Scientist: This site on the chemotaxis protein CheY from Magnetobacterium sets acidic side chains right beside greasy ones. How does a small helical binder cover the hydrophobic surface while accommodating all that negative charge?

The target sequence is: MKDRPYTILLVEDDEDDYLLFSEAIAETNITHEVIWVRDGEAVMQYISDEHRPDLIILDLNMPAVDGRDVLRQIKSDPLFLTIPVVVMTTSGADEDIDFCYSMGANSYIKKPDSFSNLLNTVKLIGSYWLDTVELPRGKYVNEGV

The starting minibinder is: QEFDLEELLKEFGLSEEEQRMFRILYRVMKRLAEFNEDGDPSAVRTRLVRLFARFTRNTDDPAFSRAVKKLARLIFDEDFEERRKRQ

Backbone model:
Amino acid sequence: MKDRPYTILLVEDDEDDYLLFSEAIAETNITHEVIWVRDGEAVMQYISDEHRPDLIILDLNMPAVDGRDVLRQIKSDPLFLTIPVVVMTTSGADEDIDFCYSMGANSYIKKPDSFSNLLNTVKLIGSYWLDTVELPRGKYVNEGV
Amino acid sequence: QEFDLEELLKEFGLSEEEQRMFRILYRVMKRLAEFNEDGDPSAVRTRLVRLFARFTRNTDDPAFSRAVKKLARLIFDEDFEERRKRQ
Repeated sequence: MKDRPYTILLVEDDEDDYLLFSEAIAETNITHEVIWVRDGEAVMQYISDEHRPDLIILDLNMPAVDGRDVLRQIKSDPLFLTIPVVVMTTSGADEDIDFCYSMGANSYIKKPDSFSNLLNTVKLIGSYWLDTVELPRGKYVNEGV
Repeated sequence: QEFDLEELLKEFGLSEEEQRMFRILYRVMKRLAEFNEDGDPSAVRTRLVRLFARFTRNTDDPAFSRAVKKLARLIFDEDFEERRKRQ
């Protein structure tokens, strides 16, 4: 069992979607913390303040912030590019899917239409990323003294 | 006004999986109402109606749909009574 909760950074502007995700992931028995941010500036500020999430859930369609730019910023920075990014968004467009994978997204999920499918999807995310796979160790310490 | 979630679940004879979904919905709707208790009641009602529609849009279980509808009304009525007490 992990010594500290898994940190999930949820990049989502819609409060209802945040509440749904938060309660759905709470059903997984995985010790976790959901950090909710609503725009791209907040994402980069959170990460830069020595907060390193274990997993990022990213919505592309936010009114004030283009999630595609957020993805590019995360994956362009050598300090952050290894953090798994799961895109979870309403768009099913081939262009968006291809773009996100080319930029280094680890997966792309079209937001489910039904609550039942949403719960199953969140359970799969938790089971795979927080219980099954080995996550990047993340912490790169300057201990070369 | 508190209501007994277990009594509500028994009223509609929901399956174990439906009860799990209903409990999640209950927590979401309650948090939504609490998050917005100082807000415009009409806006909160609109969001609750939208959330209800998302839960029932693709279900073919009338008992689950009826349970969700009743829950939405109970939460809305509870929020309305709380605002009245503060006046």

Colleague: It begins with hydrophobic residues on helices 2 and 3 facing the target's L19, L20, F115 and L119, and arginines reaching its E15, D16, D17, E23 and E27. All structures and binding outcomes here are predictions, with no measured affinities behind them.

Scientist: Each round edits the current lead and is compared with it. What does V28A do in helix 2?

Colleague: It is predicted to bind worse. The binder's valine touches the target's L19, L20 and E23, while alanine reaches only L19. In this setting, the smaller side chain probably leaves some surface poorly covered.

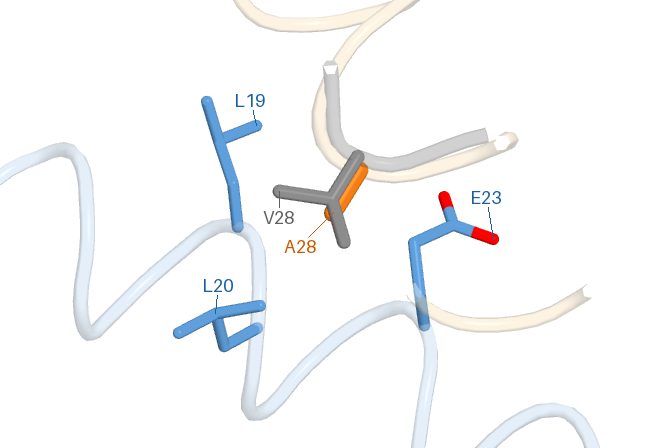
V28A is shown beside target L19, L20 and E23, with the old side chain gray, the new one orange and target residues blue. In every panel, a dashed line is a polar contact in that particular model; a bond that most other predictions lack is treated as absent in the text.

Scientist: And I24Y, on the same helix?

Colleague: That edit is computed to be unfavorable. Tyrosine keeps isoleucine's contacts with target E23, F115 and L119 and hydrogen-bonds to the backbone of target A24, but loses E27. Neighboring binder residues M21, R27 and V28 also lose contacts while helix 3 gains some, suggesting that the rigid ring shifts the fit.

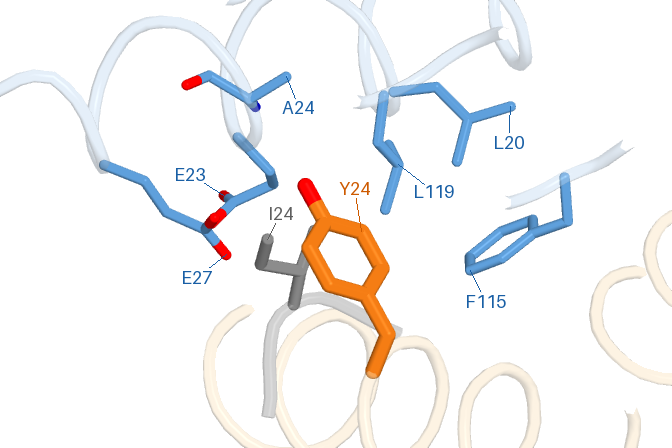
I24Y is shown with target E23, A24, E27, F115 and L119.

Scientist: What about I24M?

Colleague: The binder is predicted to bind more tightly, and this becomes the current lead. Methionine meets the same target residues as isoleucine, E23, E27, F115 and L119, and a few contacts elsewhere disappear, so the contacts don't explain the gain. Its flexible chain may simply settle more comfortably.

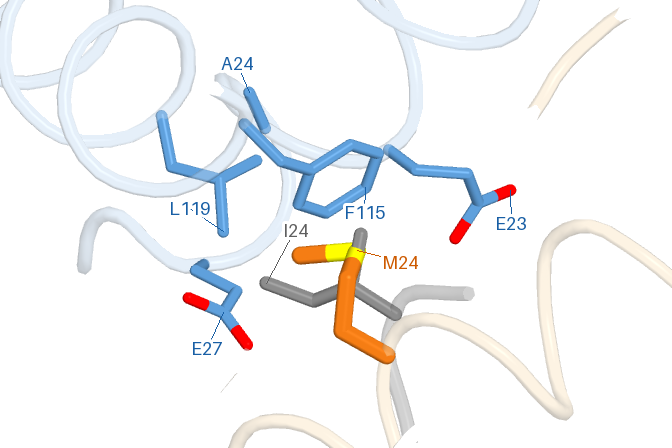
I24M is shown with target E23, E27, F115 and L119.

Scientist: Suppose we combine M24F and V28Y with D61V in a loop and F64M in helix 4.

Colleague: That set is predicted to bind far worse. The new F24 still lies against target F115 and L119, and Y28 hydrogen-bonds to target D16. However, V61 gives up aspartate's hydrogen bonds to target F115 and S116, and M64 lacks phenylalanine's contact with F115. Either crowding or those losses could be responsible.

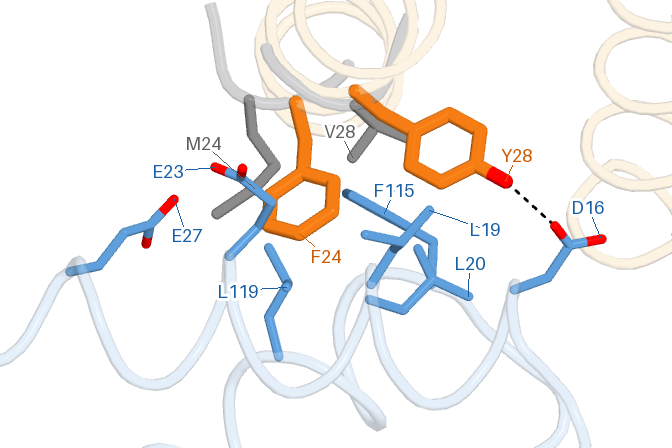
M24F and V28Y are shown with target D16, L19, L20, E23, F115 and L119.

Scientist: How does F55I fare in helix 3?

Colleague: It is computed to be strongly unfavorable. In the current lead, the binder's phenylalanine spans target L20, D113, S114, F115 and L118. Isoleucine retains only F115, so with these neighbors it apparently cannot replace the broad ring.

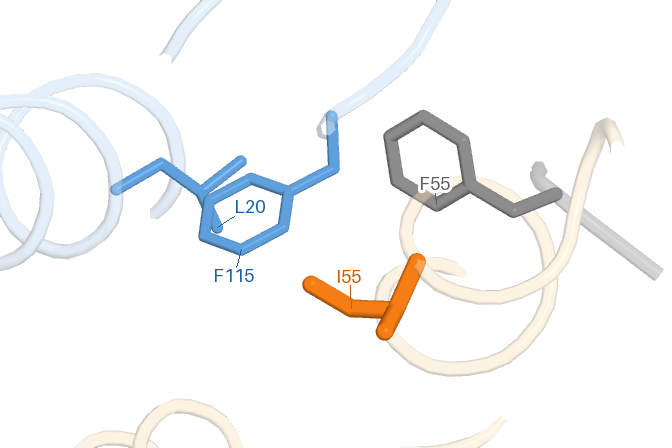
F55I is shown with target L20 and F115, the old binder laid onto the new pose.

Scientist: What happens with M24V, L25A, V28A and F55I together?

Colleague: The combination is predicted to bind better, and all four edits carry forward into the current lead. Binder V24 keeps methionine's partners and adds target A24. Binder A25 still touches target F115, A28 trades L20 and E23 for L19, and I55 reaches both L20 and F115. The binder's R31 gains contacts with target Y18 and S22, although R27 and R47 each lose a salt bridge.

V28A and F55I are each predicted to be harmful alone, so context matters. Shrinking several side chains together may let the helices seat differently, but no single edit can take the credit.

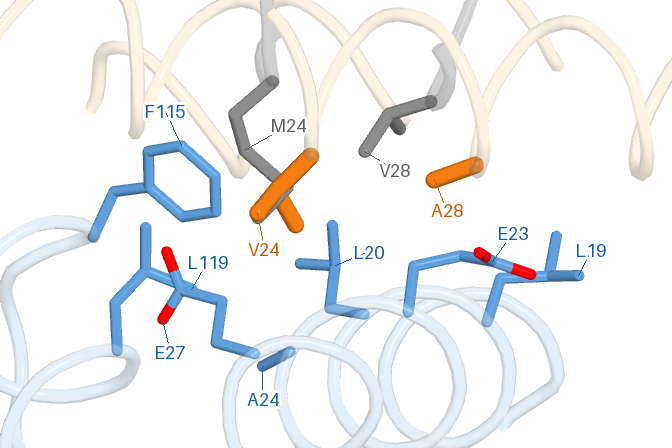
M24V and V28A are shown with target L19, L20, E23, A24, F115 and L119.

Scientist: Where do E17A, R47L, R50Q and F64W take us?

Colleague: To a design predicted to bind much more weakly, with no reliable placement on the target. In the current lead, binder E17 has no lasting contact, R47 and R50 pair with target E15 and D16, and F64 touches F115. Removing positive charges opposite that acidic stretch is a plausible cause, though it isn't isolated.

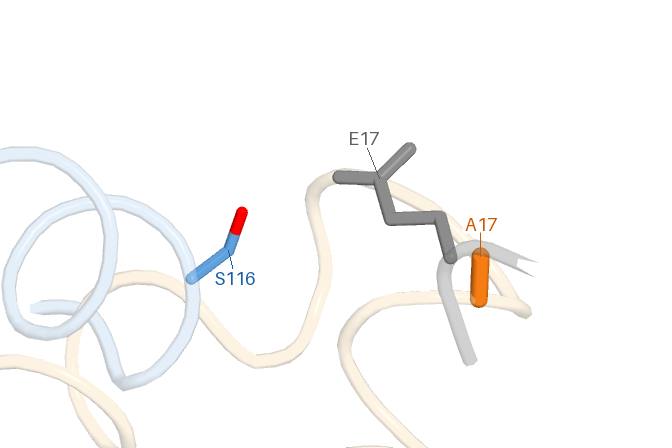
E17A is shown near target S116, the variant laid onto the earlier design's pose.

Scientist: And R54K by itself, in helix 3?

Colleague: It is predicted to be harmless, with no clear gain, so the current lead stays. Lysine preserves arginine's salt bridge to target D17 and its contact with L20, and also reaches D14 and D16. Either long, positive side chain seems to suit this spot.

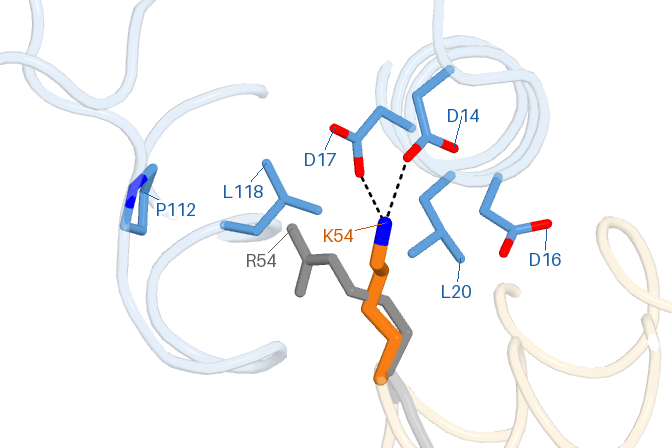
R54K is shown with target D14, D16, D17 and L20.

Scientist: What does F35L do in helix 2?

Colleague: Predicted binding is about the same, and the edit isn't kept. Phenylalanine rests against target E15, Y18 and W36, whereas leucine only grazes E15, Y18 and L19. Binder R31 also loses its hydrogen bonds to target Y18 and S22. These contacts evidently look more important than they are in the prediction.

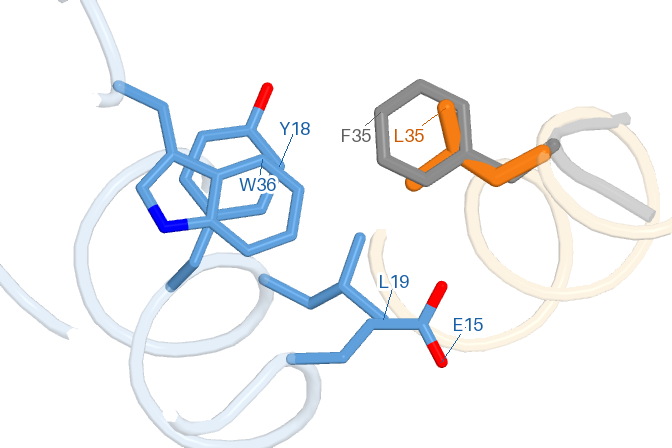
F35L is shown with target E15, Y18, L19 and W36.

Scientist: How about R27K, A28R, R31L and N36H, all in helix 2?

Colleague: Together they are computed to be highly unfavorable, and the binder's position becomes uncertain. In the current lead, binder R27 and R31 both pair with target E23, A28 touches L19, and N36 only brushes E15. Leucine cannot form R31's salt bridge, and arginine at 28 puts bulk and charge beside a target leucine. Either could contribute.

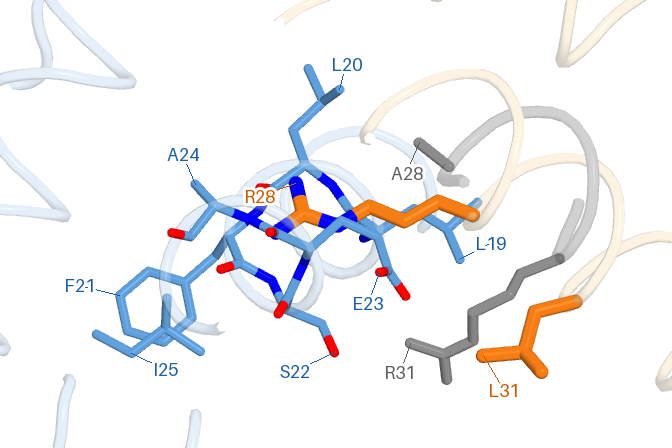
R31L and A28R are shown with target L19, L20, S22 and E23, the variant laid onto the earlier design's pose.

Scientist: And R27Y alone?

Colleague: This edit is predicted to be harmful. The binder's arginine lies along target E23, forms a salt bridge with it and hydrogen-bonds to its backbone. Tyrosine keeps only the packing, which suggests that merely covering this glutamate is no substitute for pairing with it.

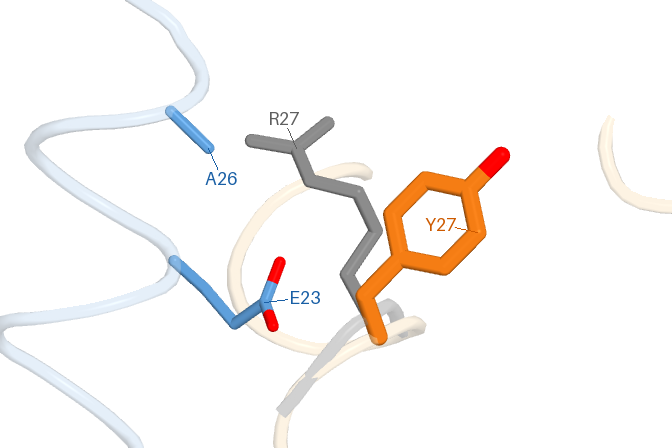
R27Y is shown with target E23 and A26.

Scientist: What comes of M21F, A25L, R27E and R50E?

Colleague: The variant is predicted to bind far more weakly, and its docking is unresolved. In the current lead, binder M21 and A25 both meet target F115, where larger residues might crowd. The new glutamates replace arginines paired with target E23 and D16, so repulsion is also likely. The effects can't be separated.

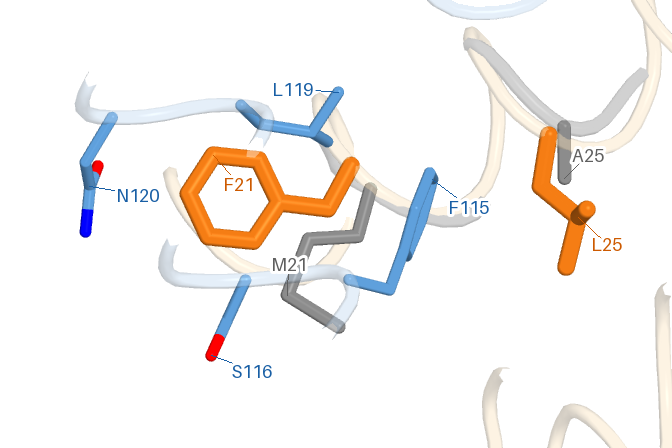
M21F and A25L are shown with target F115, S116 and L119.

Scientist: Does L51M change anything in helix 3?

Colleague: It is computed to be essentially neutral, leaving the current lead in place. Methionine keeps leucine's contacts with target D16 and L20 and adds L19, while binder R27 and R47 regain salt bridges. Both hydrophobic side chains appear to fit, and the extra contacts bring no clear benefit.

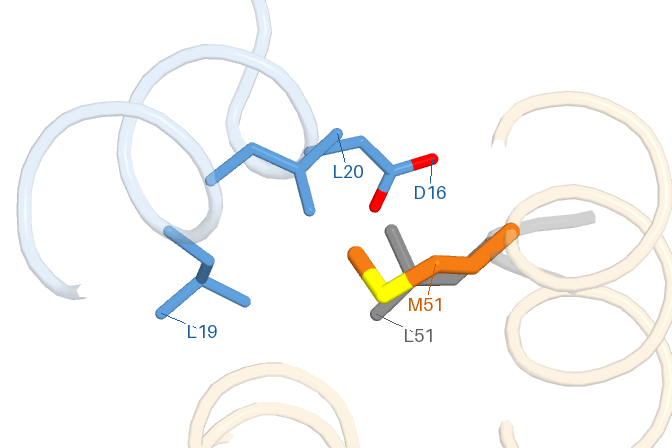
L51M is shown with target D16, L19 and L20.

Scientist: What about R20N, F35Q, R50Y and F64W?

Colleague: That group is predicted to bind worse. Binder N20 only skims target E27, which arginine contacts, and Q35 makes little of the contact phenylalanine has with target E15, Y18 and W36. Y50 loses the salt bridge to target D16, and W64 loses F115. Binder R23 and R27 gain salt bridges to target E27, but R27 loses its bridge to E23. The cost may be spread across several edits.

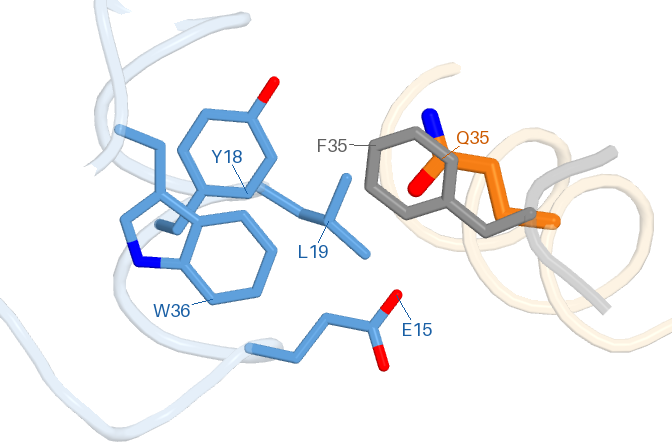
F35Q is shown with target E15, Y18, L19 and W36.

Scientist: And E17N, R50Y, R54H and F64V?

Colleague: They are computed to be very unfavorable, leaving no trustworthy model of the complex. Binder E17 has no steady partner to lose, but the other edits remove the arginines paired with target D16 and D17 and the ring touching F115. Histidine, unlike lysine, is mostly uncharged at neutral pH, so lost charge is a reasonable but unproven explanation.

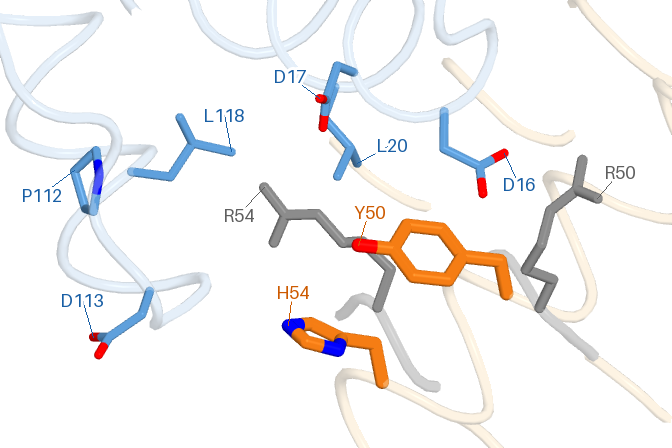
R50Y and R54H are shown with target D16, D17 and L20, the variant laid onto the earlier design's pose.

Scientist: How does L32R fare in helix 2?

Colleague: It is predicted to bind far worse, with no dependable bound arrangement. The binder's leucine sits against target L19, and arginine probably forces a long, charged group into that hydrophobic contact. Even on an acidic target, positive charge needs the right location.

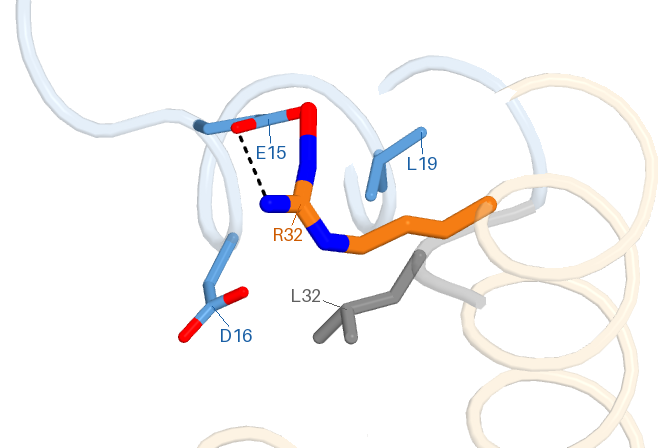
L32R is shown with target E15, D16 and L19.

Scientist: Which design comes out best overall?

Colleague: The one from round six, which is predicted to bind far better than the start and has a confidently modelled interface. Its net edits are I24V, L25A, V28A and F55I.

Its sequence is: QEFDLEELLKEFGLSEEEQRMFRVAYRAMKRLAEFNEDGDPSAVRTRLVRLFARITRNTDDPAFSRAVKKLARLIFDEDFEERRKRQ

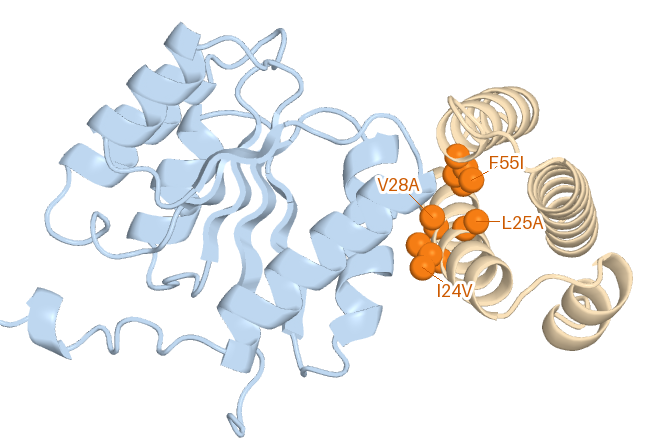
The final complex shows the target in pale blue and the binder in pale orange, with side chains that differ from the start as orange spheres.

Scientist: So what does this target want from a binder?

Colleague: The predictions favor a compact hydrophobic center. Binder M21, V24, A25, I55 and F64 gather around target F115, while A28, L32, L51 and I55 cover target L19 and L20. The small residues work as a set, since alanine at 28 and isoleucine at 55 each fare poorly alone. Position 51 accepts leucine or methionine, and 35 accepts phenylalanine or leucine.

Around that center, they favor positive side chains facing the target's acids: binder R27 and R31 at E23, R47 at E15, R50 at D16, and arginine or lysine at 54 facing D17. The evidence is most direct for 27, as R31, R47, R50 and F64 change only alongside other edits. The things to avoid are arginine at 32, tyrosine at 27, probably aromatic rings at 24, and stripping several positive charges from the acidic rim.